Engineer: The target is glycine cleavage system H protein: MEENTMSETRYTTDHEWARSEEDGIATIGITEFAQEQLGDIVFVDLPETGSIFDAGEEIAVIESVKAAAELNTPLTGEIVEVNEELADSPELVNESPTDEGWFCKIQMSELSEFDALMDEQQYEDYTSNLE

The starting binder is a nanobody: QVQLQESGGGLVQPGGSLRLSCAASLFNLGFFMMSWVRQAPGEGREWVSDIRPLRGRTFYADSVKGRFTIARDNVKNTLYLLMDSLKSDDTAVYYCARLSWVREIGRRVVPEHWGQGTQVTVSS

How does it sit?

Analyst: Every structure and effect on binding here is a computed estimate, presumably reasonable but not measured. Numbering runs sequentially along each chain, not by an antibody scheme.

In the binder's CDR1, F31 nestles among target H15, F33, A34, Q37 and L38, while N28 hydrogen-bonds to target Q37. In CDR2, R52 forms a salt bridge with target E70, P53 and L54 rest against target A69, and R55 meets target N72. Framework V75 touches target Y126. In CDR3, W101 lies along target K66, A67 and A68, and R103 pairs with target E63.

Engineer: The first trial combines F31->Y and P53->L in the binder. How does it fare?

Analyst: It ranks far worse than the start, which remains the baseline. The variant cannot be placed reliably, so its contacts are unknown. Tyrosine adds a hydroxyl to a ring surrounded by target residues, while leucine removes proline's backbone constraint beside target A69. Either could disturb the fit, and this trial cannot separate them.

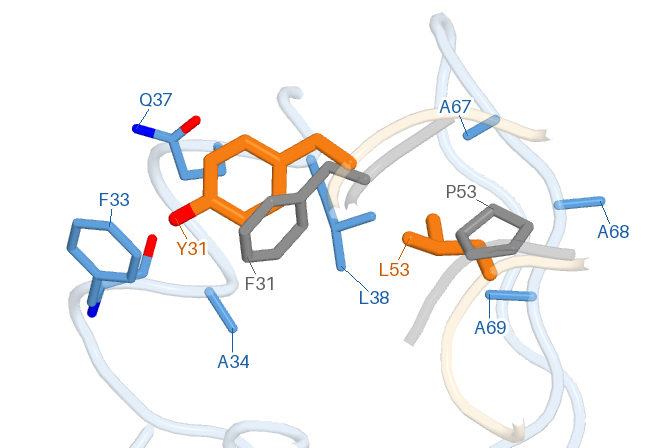
F31->Y and P53->L laid onto the earlier pose, with old side chains gray, new ones orange, and target residues, including F33, L38 and A69, blue. Here and below, any dashes link polar atoms that lie close in one sampled model; the text counts only contacts that most of the models share.

Engineer: What about N28->Y in CDR1?

Analyst: It ranks about the same, so the baseline keeps N28. The hydrogen bond to target Q37 gives way to tyrosine lying against target F33, Q37, L130 and E131. The broader contact may roughly repay the lost polar interaction.

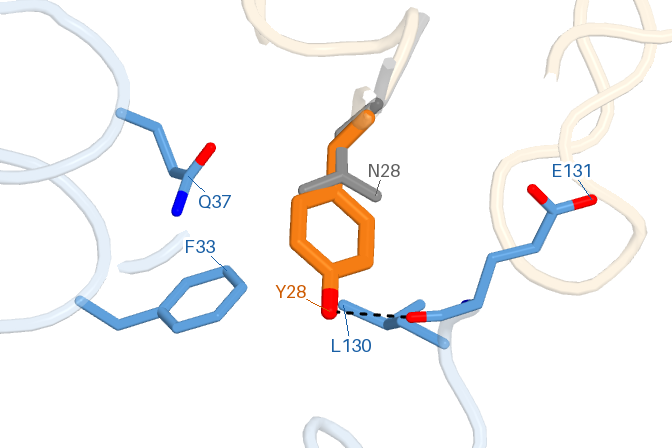
N28->Y with target F33, Q37, L130 and E131.

Engineer: And R52->H in CDR2?

Analyst: That is predicted to boost binding, and H52 enters the baseline. Arginine's salt bridge with target E70 becomes a hydrogen bond, with histidine also resting against that glutamate. Binder R57 gains contact with E70 too. A compact polar ring may suit this spot on the target strand while leaving room for its neighbour.

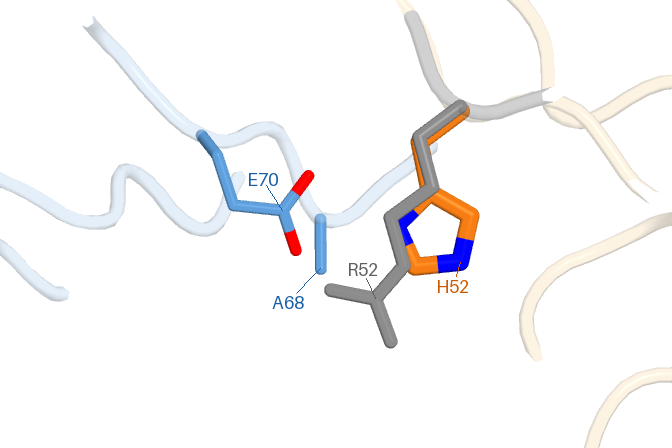
R52->H with target A68 and E70.

Engineer: What does L54->H do in the same loop?

Analyst: It underperforms badly in silico, and L54 stays. Leucine sits against target A69, whereas the histidine variant has no dependable pose. A plausible reading is that alanine's small nonpolar surface suits an aliphatic partner better than a polar ring that needs hydrogen bonds.

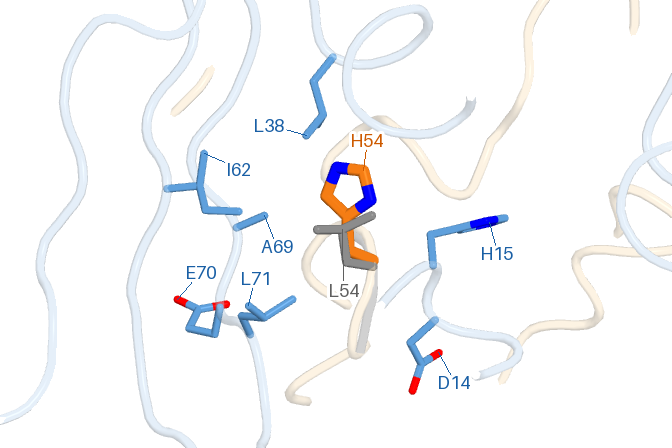
L54->H laid onto the earlier pose, with target residues including L38, A69 and L71.

Engineer: How does binder H52->Y compare?

Analyst: It is predicted to weaken binding greatly, so H52 is retained. Histidine's hydrogen bond and close fit with target E70 disappear, and tyrosine finds no lasting contact, perhaps because its longer ring puts the polar group out of position. Binder W101 gains a backbone-to-backbone hydrogen bond with target K66, which apparently does not compensate.

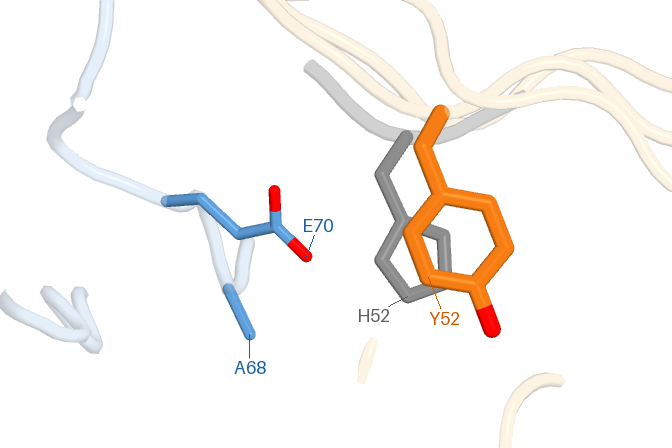
H52->Y with target A68 and E70.

Engineer: Suppose the binder takes F31->Y together with R55->Q?

Analyst: The pair ranks far worse and is dropped. In the baseline, F31 occupies the patch around target F33 and L38, and R55 touches target N72 and now forms a salt bridge with target D14. The variant's placement is uncertain. It adds polarity at one site and removes a charge at the other, so neither replacement can be singled out here.

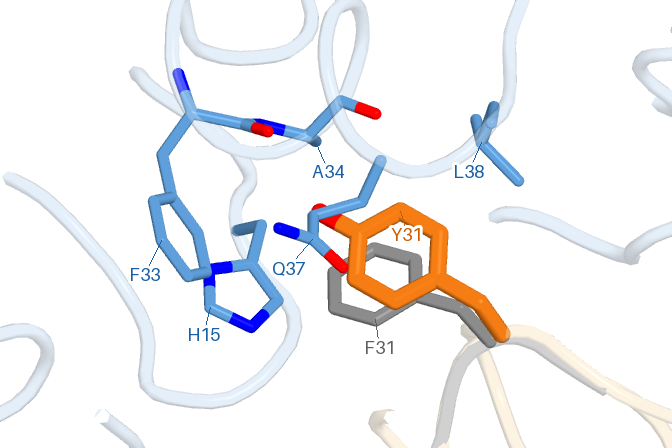
F31->Y laid onto the earlier pose, with target H15, F33, A34, Q37 and L38.

Engineer: What happens with binder F31->E alone?

Analyst: It is predicted to be severely damaging, and the baseline is unchanged. No trustworthy pose emerges. Phenylalanine covers a largely nonpolar surface that includes target F33, A34 and L38. Glutamate would probably cover less of it and bring a charge that is costly to take out of water.

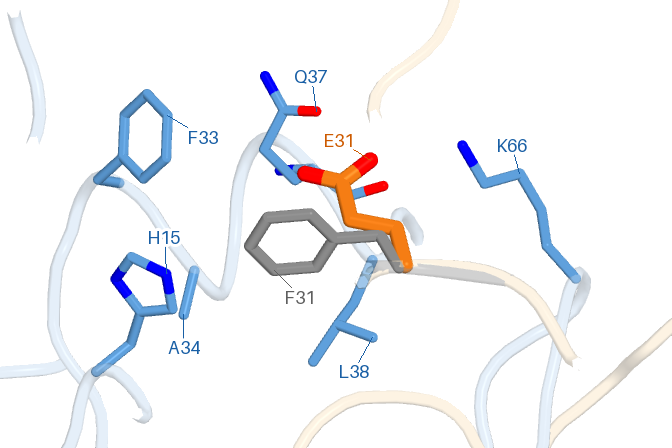
F31->E laid onto the earlier pose, with target residues including H15, F33, L38 and K66.

Engineer: And R55->G in CDR2?

Analyst: It outperforms the baseline in silico, and G55 is carried forward alongside H52. Arginine's salt bridge with target D14 and its side-chain contacts go. Instead, glycine's backbone hydrogen-bonds to the backbone of target E70 and also to target N72. Being small and flexible, glycine probably lets the loop settle against the target strand, which seems worth more than the charge pair.

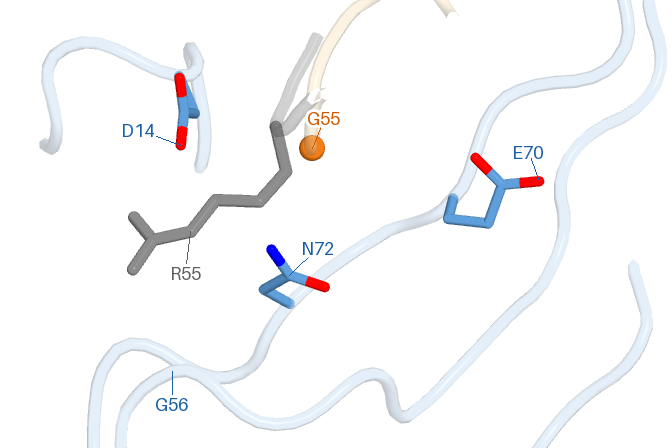
R55->G with target D14, G56, E70 and N72.

Engineer: Where does binder R57->K land?

Analyst: It ranks worse, so R57 stays. Lysine keeps both the salt bridge with target E58 and the contact with target E70. Elsewhere, binder R103 gains contact with target V65 and binder R107 pairs with target E63, while binder N28 loses its hydrogen bond to target Q37. These mixed changes do not clearly explain the result.

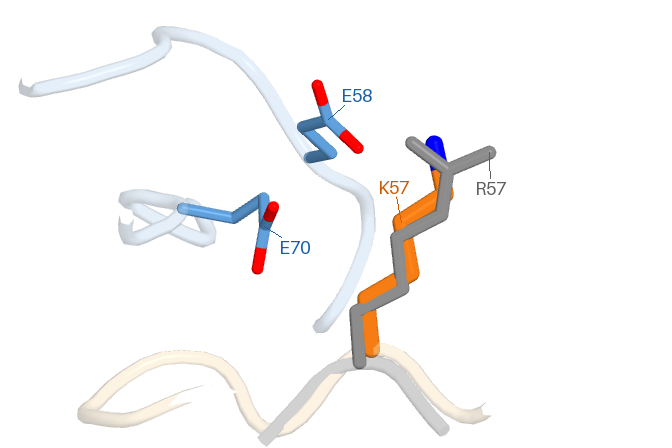
R57->K with target E58 and E70.

Engineer: What comes of P53->L with G55->R, both in CDR2?

Analyst: Together they are predicted to diminish binding sharply, and neither is kept. The baseline has P53 against target A69 and the G55 backbone bonded to target E70 and N72, but the variant has no reliable placement. Restoring arginine undoes an earlier gain, yet earlier designs with R55 do hold a pose. That casts suspicion on losing the proline without isolating it.

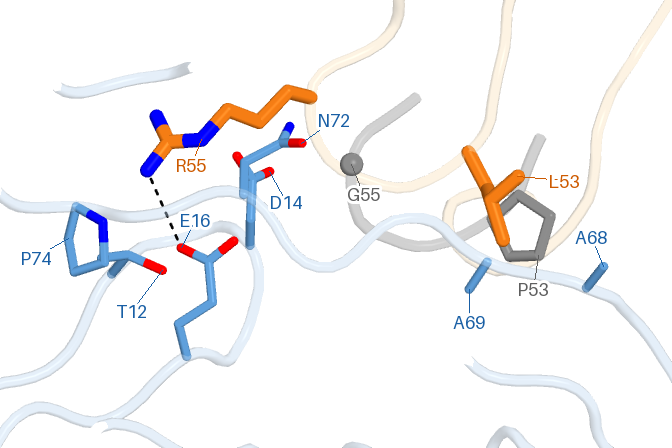
G55->R and P53->L with target residues including D14, A68, A69 and N72.

Engineer: How about binder N28->H plus P53->N?

Analyst: That variant ranks far below the baseline and is set aside. Its pose is too uncertain to tell what becomes of the bond to target Q37 or the contact with target A69. Since position 28 accepts tyrosine, a loosened CDR2 without proline is the likelier cause, though that remains an inference.

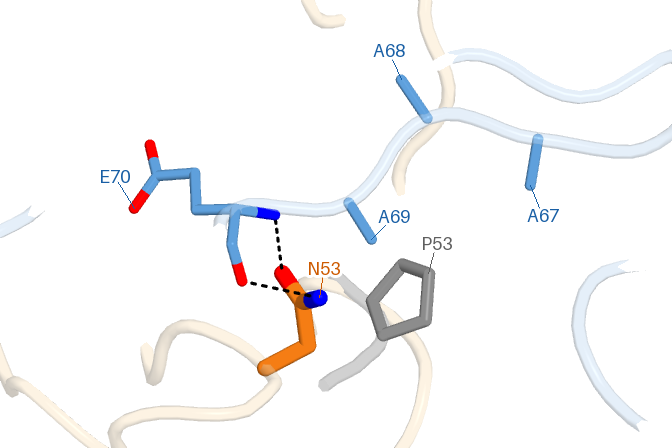
P53->N with target A67, A68, A69 and E70.

Engineer: What is the prediction for binder G55->Y?

Analyst: Binding is predicted to weaken greatly, so G55 remains. Glycine's backbone bonds to target E70 and N72 give way to a complex with no well-defined arrangement. A bulky ring may obstruct the close approach those bonds need.

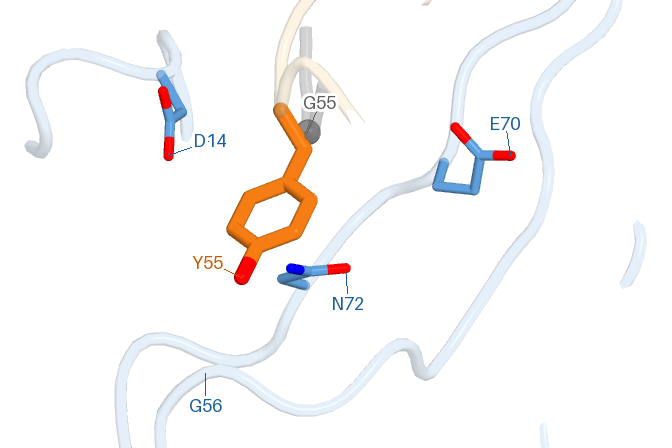
G55->Y with target D14, G56, E70 and N72.

Engineer: In CDR3, what do R103->P and R108->W do together?

Analyst: They are predicted to be advantageous, and both join the baseline. R103 touches target V42 and forms a salt bridge with target E63, whereas proline only grazes target V65. R108 has no consistent partner, but tryptophan lies over target A67 and A68. Binder L54 also gains contact with target L71, and binder W101 hydrogen-bonds to the backbone of target S64.

Alanines leave a low, nonpolar surface that could suit a broad ring, and proline may steady the loop. Neither replacement appears alone, so the credit belongs to the pair.

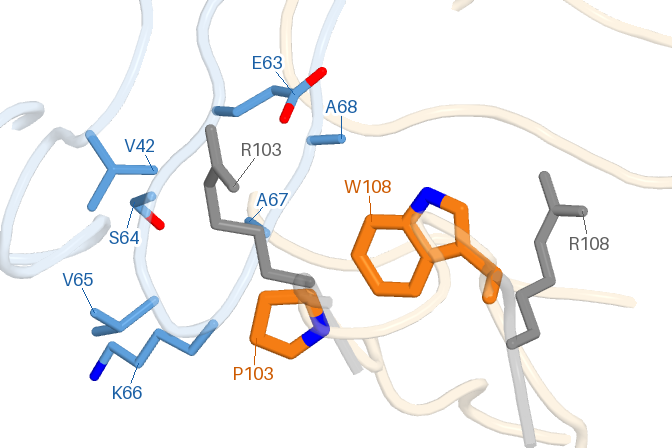
R103->P and R108->W with target residues including V42, E63, V65, A67 and A68.

Engineer: What about G55->E in CDR2?

Analyst: It underperforms by a wide margin in silico and is not adopted. The backbone bonds to target E70 and N72 vanish, glutamate finds no stable partner, and the binder shifts. Binder H52 no longer rests against target E70, and binder L54 leaves target L38 and L71. Added bulk and a negative charge near the acidic target D14 and E70 may together displace the loop.

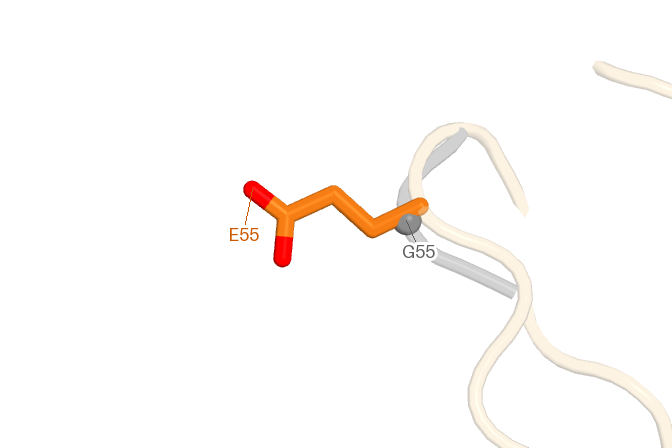
G55->E with the old binder laid onto the new pose and no target residue near enough to draw.

Engineer: How do binder N28->I and H52->R fare together?

Analyst: They are predicted to be tolerated, ranking about level, so the baseline stands. Isoleucine trades the hydrogen bond to target Q37 for contact with target F33 and L130. Arginine stays against target E70, restores the salt bridge there and hydrogen-bonds to the backbone of target A68.

Binder W108 swaps its packing against A68 for a hydrogen bond to that backbone, and framework N74 exchanges its bond to target Y126 for bonds to target D14 and the T13 backbone. These trades may cancel, so histidine's earlier advantage could depend on its surroundings.

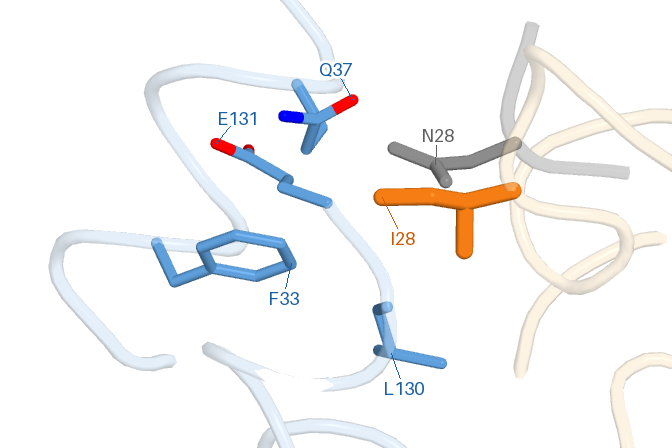
N28->I with target F33, Q37, L130 and E131.

Engineer: And binder F31->Y by itself?

Analyst: It ranks far worse, and F31 is kept. Phenylalanine fits among target H15, F33, A34, Q37 and L38, while the tyrosine variant cannot be positioned with confidence. The only difference is a hydroxyl, suggesting that the site lacks room or a partner for it. This replacement could account for both earlier pairs containing it, so those say little about P53->L or R55->Q.

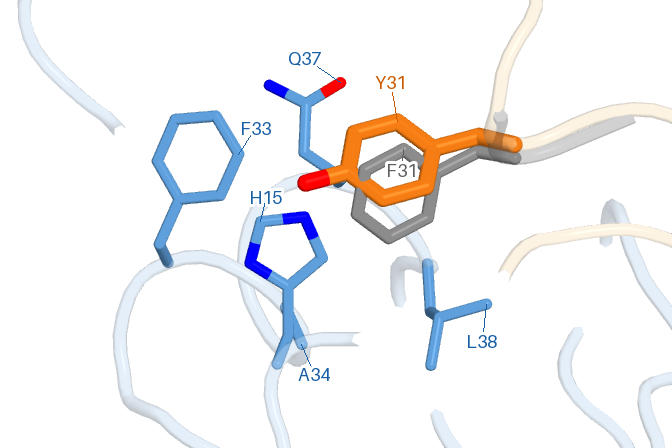
F31->Y laid onto the earlier pose, with target H15, F33, A34, Q37 and L38.

Engineer: Which design ranks best overall?

Analyst: The one carrying R52->H, R55->G, R103->P and R108->W. It ranks far better than the start, and its interface is predicted with confidence. Its sequence is: QVQLQESGGGLVQPGGSLRLSCAASLFNLGFFMMSWVRQAPGEGREWVSDIHPLGGRTFYADSVKGRFTIARDNVKNTLYLLMDSLKSDDTAVYYCARLSWVPEIGRWVVPEHWGQGTQVTVSS

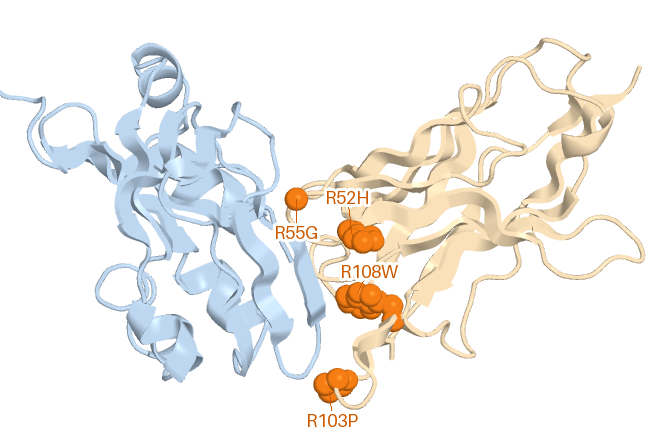
The whole final complex, with the target pale blue, the binder pale orange and side chains that differ from the start as orange spheres.

Engineer: What does this target want from a binder?

Analyst: The predictions favor phenylalanine at binder position 31, against target H15 and the helix bearing F33 to L38. They favor a CDR2 lying close along the target strand from A69 to N72: histidine at 52 for target E70, with arginine workable, then proline at 53, nonpolar leucine at 54, and glycine at 55 for backbone hydrogen bonds. Arginine at 57 ranks above lysine opposite target E58.

In CDR3, they favor W101 and W108 over target A67 and A68, with W108 supported only alongside P103. Framework N74 and V75 meet target Y126, though neither is varied. Binder position 28 appears permissive, accepting either a hydrogen bond or nonpolar contact.

They argue against a hydroxyl or negative charge at 31, tyrosine at 52, histidine at 54, and tyrosine or glutamate at 55. Replacing P53 also looks risky, although that evidence comes entirely from paired replacements.